Side-chain edits in a minibinder designed against PqqD

The target was the pyrroloquinoline quinone biosynthesis protein PqqD from Lentisphaerota: MFEFMQKRKSSGLDRRTSLMAIPVVNASVVSVPKKQGLEITLDVRRGDGFLARFQPPVMQRRVELDEIGAAVYGMIDGERSALDIVNWFVGQYKVNRREAELSCVEFLKSLAQRGVISIAVR

The starting design was a 69-residue minibinder: ETLVEKIKKLAKKLKKKAKGNSKAYVSIVFITSEAQSLVSEAENGEDEVDEEELEDIAEVLEEFLDELD

Co-folded model of the target and the binder:
């Protein structure tokens, strides 16, 4: 039972996510500092394929990060793996590793899903 | 109950449990802030947030609650 639920959740999206994956900020992303964080703006294409001609060619997406999110985002340099970022988070904030892994990995996954970063495995 | 309403309830419960827990507090603030960002994007009707993203964050919040219990 639990294997079925876990398999359904991890199929497709999560198998490329690992602690060895290296996030890279996408070239079209613009970030602006805020008093308590960062605002990210990016151009998002509404997809490829047959129906793309019925969609706006480019849309703008805005993502707001608080101070912690901005700090984690700042660690993304195309050279640090997700594990490197987690290790930094644990040292920086003195938190339990498992919780740091859960939050950092979900954050990176969410940024990738929203088009802010790309995740490379090396 | 919508996924958005569920996420808001989970985040509120996590923030309450995080008070006084120095080893979990920053991680909880971080994940609940990400959850609020997704909720705000979904509520603004910009519609690039799909249900899978909302389901994923809800499951992470539930896993956090299990860790704290």
């Amino acid at each position: 039972m639990f294997e079925f639920m876990q398999k359904r959740k991890s199929s497709g999206l999560d198998r490329r996510t690992s602690l060895m994956a290296i996030p890279v900020v996408n070239a079209s992303v613009v970030s602006v500092p805020k008093k308590q964080g960062l605002e990210i703006t990016l151009d998002v294409r509404r997809g490829d394929g047959f129906l793309a001609r019925f969609q706006p060619p480019v849309m703008q997406r805005r993502v707001e990060l608080d101070e912690i999110g901005a700090a984690v985002y700042g660690m993304i340099d195309g050279e640090r793996s997700a594990l490197d970022i987690v290790n930094w988070f644990v040292g920086q904030y003195k938190v339990n590793r498992r919780e740091a892994e859960l939050s950092c990995v979900e954050f990176l996954k969410s940024l990738a899903q929203r088009g802010v970063i790309s995740i490379a495995v090396r | 109950e919508t996924l958005v309403e569920k996420i808001k309830k989970l985040a509120k419960k996590l923030k309450k449990k995080a008070k006084g827990n120095s080893k979990a507090y920053v991680s909880i603030v971080f994940i609940t802030s990400e959850a609020q960002s997704l909720v705000s994007e979904a509520e603004n009707g910009e519609d690039e947030v799909d249900e899978e993203e909302l389901e994923d964050i809800a499951e992470v919040l539930e896993e956090f609650l299990d860790e704290l219990d």

The site was a largely helical face of the target, where the hydrophobic I68, V72, F89 and F107 lay among charged residues such as D66, R98, E106 and R114. The binder met it mainly with its second and third helices. Every structure and outcome here was computed by structure prediction, and binding was never measured. Each round edited the incumbent, the best binder so far.

Round 1 changed S to A at position 27, E to D at 46 and E to N at 67, and predicted affinity rose. The binder's A27 rested on target E99 as serine had, while N67 replaced a salt bridge to target R98 with a hydrogen bond. D46 made no lasting contact. New packing by binder K23 and A24 on target N96 and E99 suggested a closer fit, and all three edits were kept.

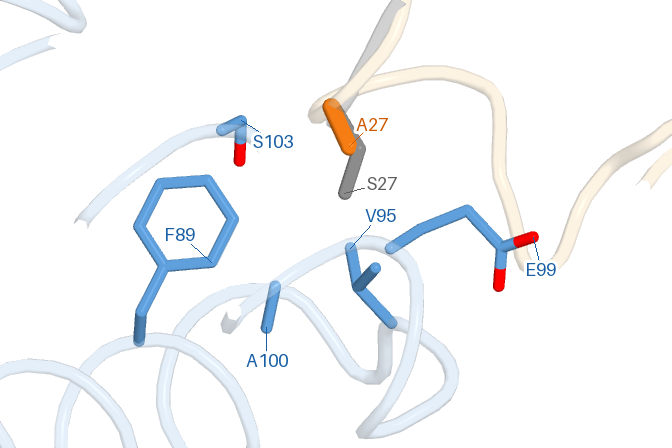
S to A at position 27 near target V95, E99 and S103, with the old side chain gray, the new one orange and target residues blue. Dashes in these pictures mark polar contacts in a single prediction; the discussion ignores those that don't recur across predictions.

Round 2 tried F to L at position 30, I to T at 57 and V to T at 60; computed binding went down. Leucine kept most of the ring's contacts in the target's hydrophobic pocket, apart from G69. Binder T57 lost its hold on target E106, and T60 hydrogen-bonded to E106 but left L102. Weaker packing by the third helix was a plausible cause.

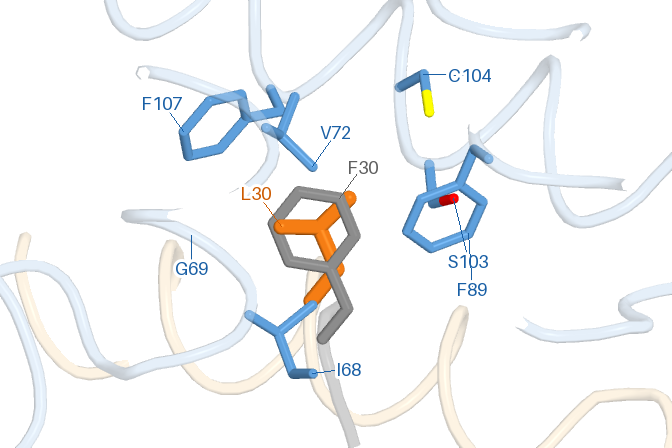
F to L at position 30 among target I68, V72, F89 and F107.

In round 3, with A to Y at position 27, L to Y at 38 and E to D at 52, predicted affinity fell sharply. No reliable complex emerged, so there were no new contacts to inspect. Alanine had sat against target E99, where tyrosine may have lacked room.

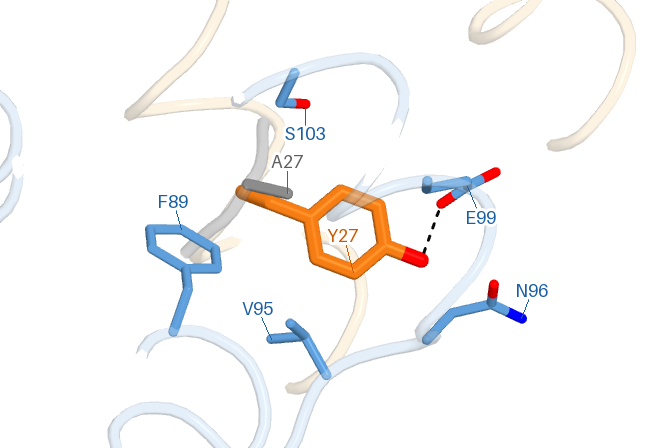
A to Y at position 27 beside target V95, E99 and S103.

Round 4 combined K to E at position 23, D to E at 47 and N to L at 67, and the modelled interaction got weaker. Binder E23 lost the backbone hydrogen bond to target N96, and E47 gave up a salt bridge to target R61, though it reached the R62 backbone. L67 lay against target R98 and E99, but its side chain could not replace asparagine's hydrogen bond.

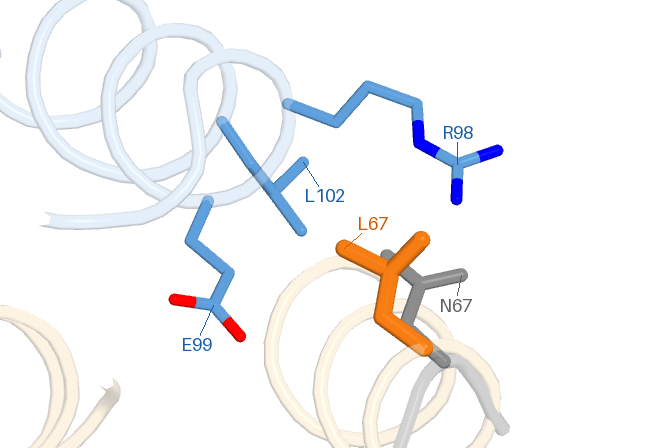
N to L at position 67 near target R98, E99 and L102.

Round 5 introduced K to H at position 23, E to K at 52 and D to K at 56, a set expected to reduce affinity greatly. Binder H23 kept the backbone bond to target N96. The lysines, however, removed salt bridges to target K9 and K109, and position 56 lost a hydrogen bond to target Q113. Reversing charge opposite basic residues probably cost most.

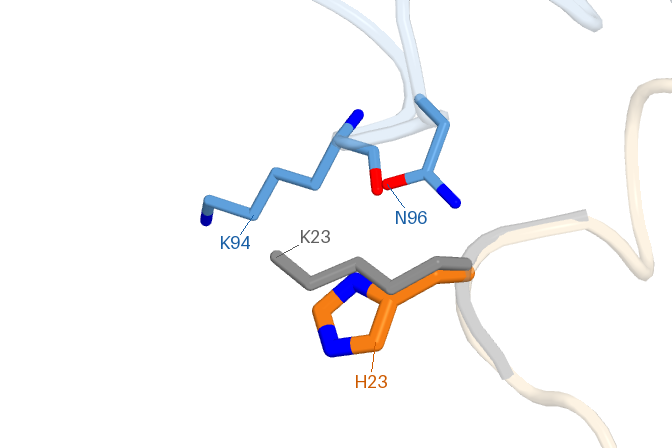
K to H at position 23 beside target K94 and N96.

Round 6 changed E to R at position 41, E to R at 52 and E to M at 63. Computed binding dropped steeply, and the binder could not be placed with confidence. These glutamates had paired with target R61 and R114, K9, and R98, respectively, so the new arginines may have turned attraction into repulsion.

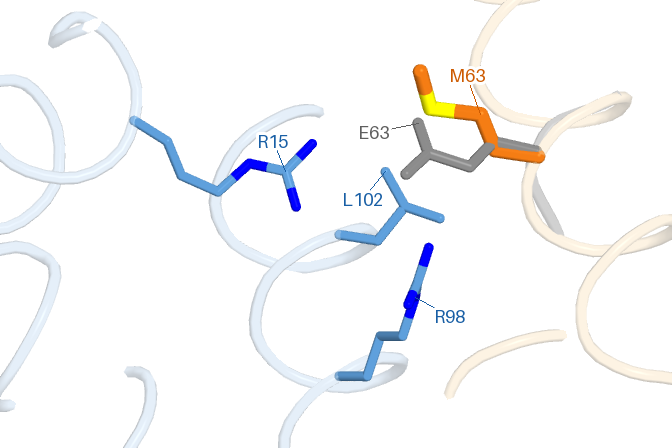
E to M at position 63 near target R15, R98 and L102, with the variant overlaid on the incumbent's pose.

The edits of round 7, K to P at position 23, D to E at 47 and D to A at 56, were predicted to be severely damaging. Proline retained the backbone bond to target N96 but not the packing, and binder E47 moved its salt bridge from target R61 to R46. Alanine could not bond to target K109 or Q113, and binder N67 also let go of target R98.

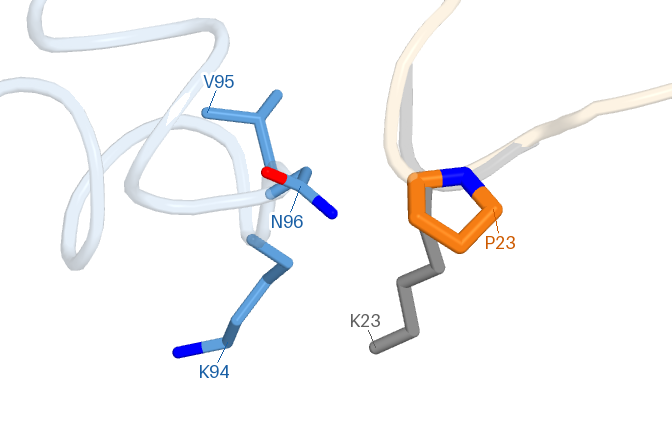
K to P at position 23 beside target K94, V95 and N96.

Round 8 made V to W at position 26 and E to L at 53, and the modelled interaction got stronger. Tryptophan met the same target residues as valine, I68 and Y93, presumably covering more of their surface. Leucine packed on target S110 as well as Q113. Although binder E41 lost its salt bridge to target R61, this variant became the incumbent.

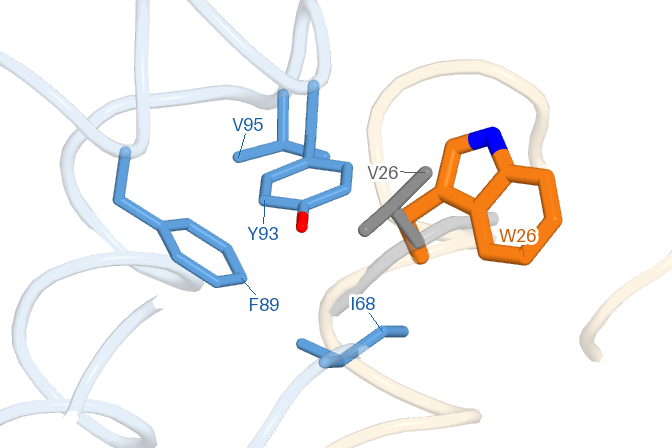
V to W at position 26 near target I68, F89 and Y93.

In round 9, E to S at position 52 and E to Y at 59 were predicted to be tolerated, with little net change. Neither glutamate held a firm contact in this incumbent; serine only grazed target Q113, and tyrosine found no stable partner. The edits were not retained.

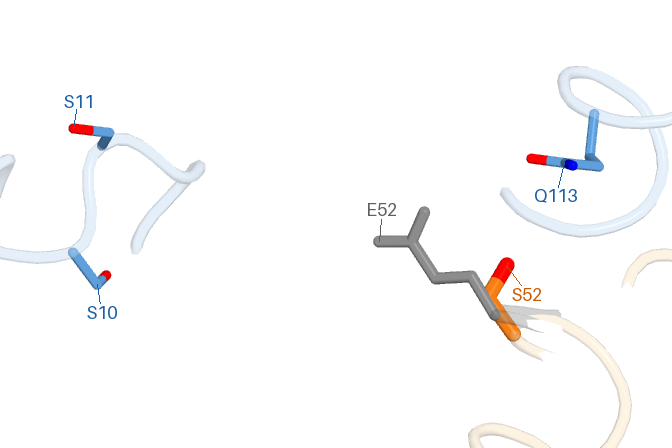
E to S at position 52 near target S10, S11 and Q113.

Round 10 paired A to M at position 27 with F to E at 64, and predicted affinity fell heavily, leaving no trustworthy pose. Methionine, like tyrosine earlier, may have crowded position 27. Glutamate at 64 replaced a ring packed on target E99, L102 and S103 with a like charge beside E99. Either edit could have been responsible.

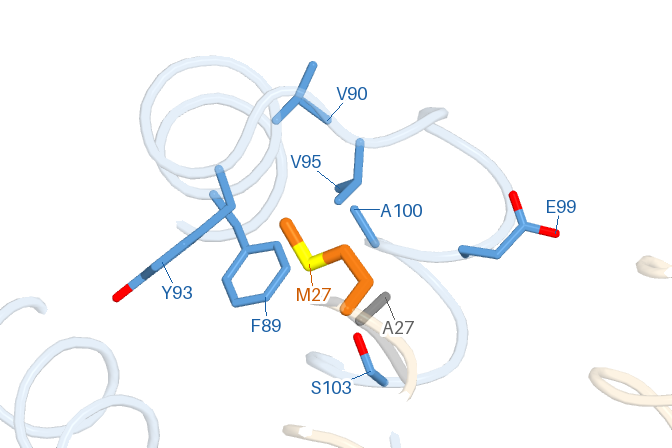
A to M at position 27 near target V95, E99 and A100, with the variant overlaid on the incumbent's pose.

Round 11 brought F to L at position 30, E to S at 48 and D to S at 56; computed binding went up. Leucine matched the ring's pocket contacts, suggesting that round 2 had suffered from its threonines. Binder S48 engaged target R61 and R114, where glutamate had made no lasting contact. Aspartate at 56 had paired with target K109 but lay close to the like-charged E106, whereas neutral serine hydrogen-bonded to both, as neither alanine nor lysine had. All three edits were carried forward.

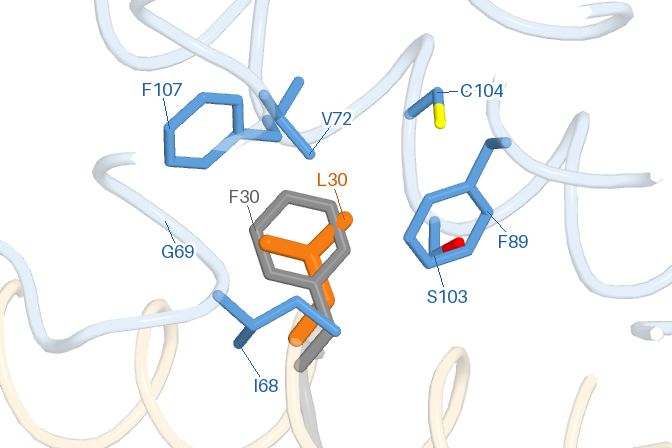
F to L at position 30 surrounded by target I68, F89, C104 and F107.

With D to N at position 50 and V to R at 60, round 12 made the modelled interaction much weaker. Binder N50 lost the hydrogen bond to target Q113, and R60 touched target E106 without forming a salt bridge and lost L102. The binder shifted on the target, perhaps because arginine did not fit where valine had.

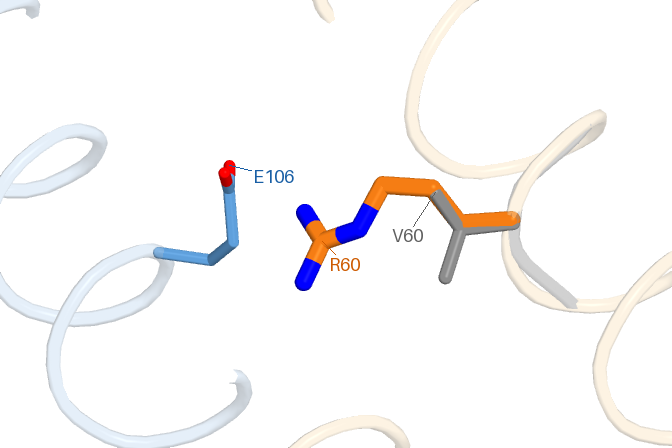
V to R at position 60 beside target E106, with the old binder overlaid on the new pose.

Round 13 tested A to P at position 27, L to S at 30 and L to H at 68, and predicted affinity fell far below the incumbent's. Serine only brushed target I68 and S103, leaving the pocket largely empty. Proline added packing on target V95 and A100 but may have strained the helix, and binder K23 lost target N96. A hydrogen bond from binder H68 to target E99 did not compensate.

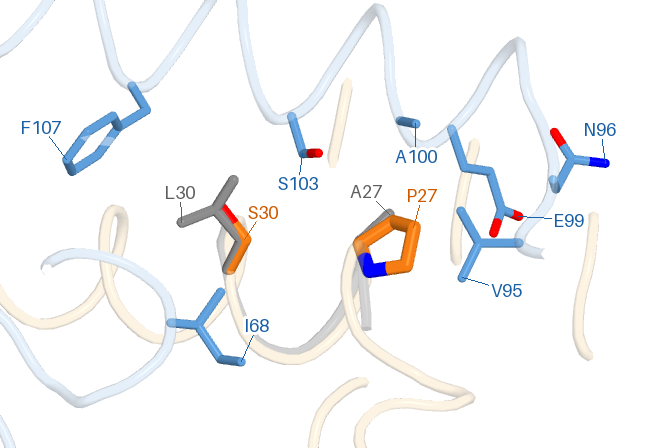
L to S at position 30 and A to P at 27 near target I68, V95, E99 and F107.

Round 14 comprised E to P at position 55, I to L at 57 and N to S at 67, together expected to reduce affinity. Position 55 stayed clear of the target, but proline could have distorted the third helix. Binder L57 kept its packing on target E106 while losing the backbone hydrogen bond, and S67 bonded to target E99 instead of R98.

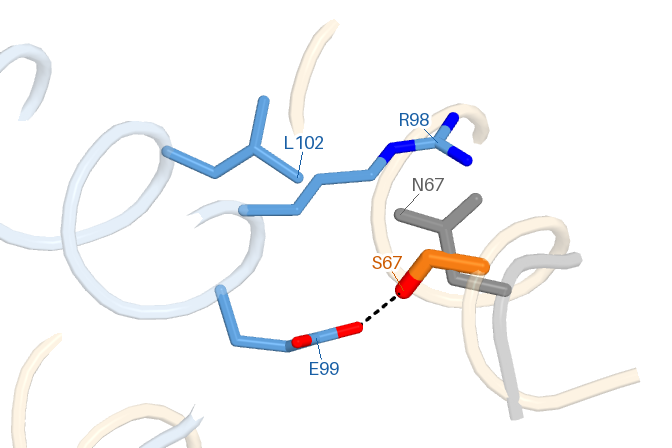
N to S at position 67 near target R98, E99 and L102.

In round 15, V to K at position 29, S to E at 37 and E to A at 41 were predicted to be advantageous. Lysine formed a salt bridge with target D66 and packed on I68, both of which valine had only skimmed. Binder E37 turned a hydrogen bond to target R114 into a salt bridge and packed on V63 and E64. Alanine surrendered its predecessor's bridge to R114, but binder D46 gained one, so the acidic partners were in effect relocated. The edits were kept.

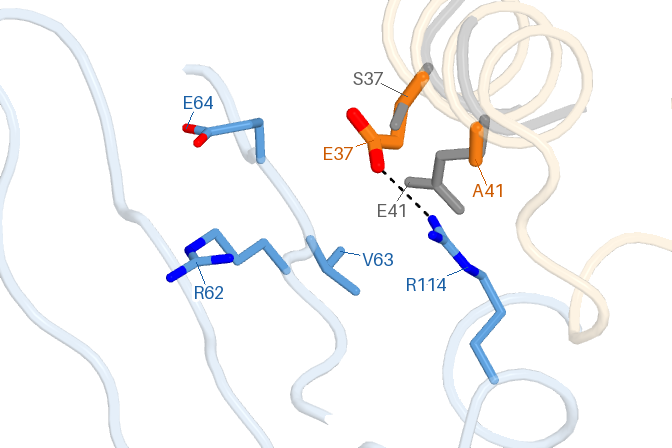
S to E at position 37 and E to A at 41 near target V63, E64 and R114.

Round 16 changed L to A at position 30 and E to K at 37, and computed binding went down. Alanine reached only target I68 in the pocket, and lysine forfeited the salt bridge to target R114. Binder K29 also lost its pairing with target D66.

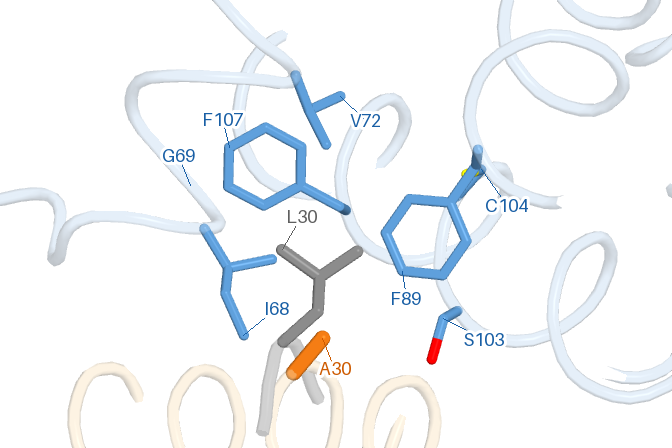
L to A at position 30 facing target I68, V72, F89 and F107.

The round 15 design was the best overall, with a confidently modelled interface and a predicted affinity far above that of the start: ETLVEKIKKLAKKLKKKAKGNSKAYWAIKLITSEAQELVSAAENGDDSVDEELLESIAEVLEEFLDNLD

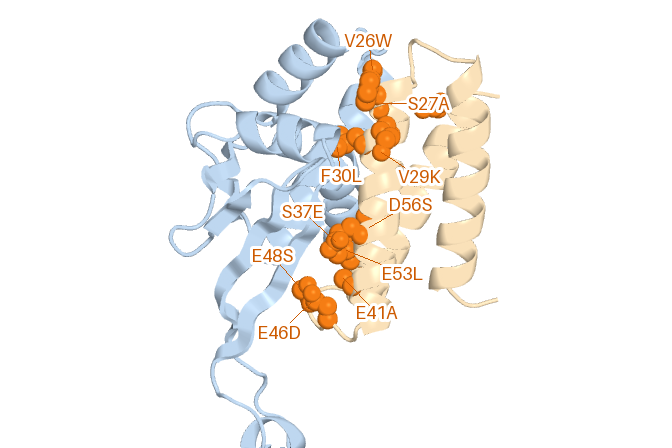
The final complex, with the target pale blue, the binder pale orange and side chains that differ from the start as orange spheres.

Because edits always came in groups, their individual effects remained inferences. At the core, the predictions favored leucine or phenylalanine at binder position 30 to fill the pocket of target I68, V72, F89 and F107, with tryptophan at 26 against I68 and Y93 and a small alanine at 27. Along the third helix they favored the nonpolar L53, I57, V60 and F64, lying on the target helix from E99 to Q113.

Around this core, the predictions favored polar groups matched to their neighbors: binder K29 for target D66; E37, D46, D47 and S48 for target R61 and R114; a neutral S56 between target E106 and K109; and K23 and N67 for target N96 and R98. They disfavored small residues at 30, bulky ones at 27, polar replacements at 57, 60 and 64, proline within the helices, and positive charge facing the target's arginines and lysines.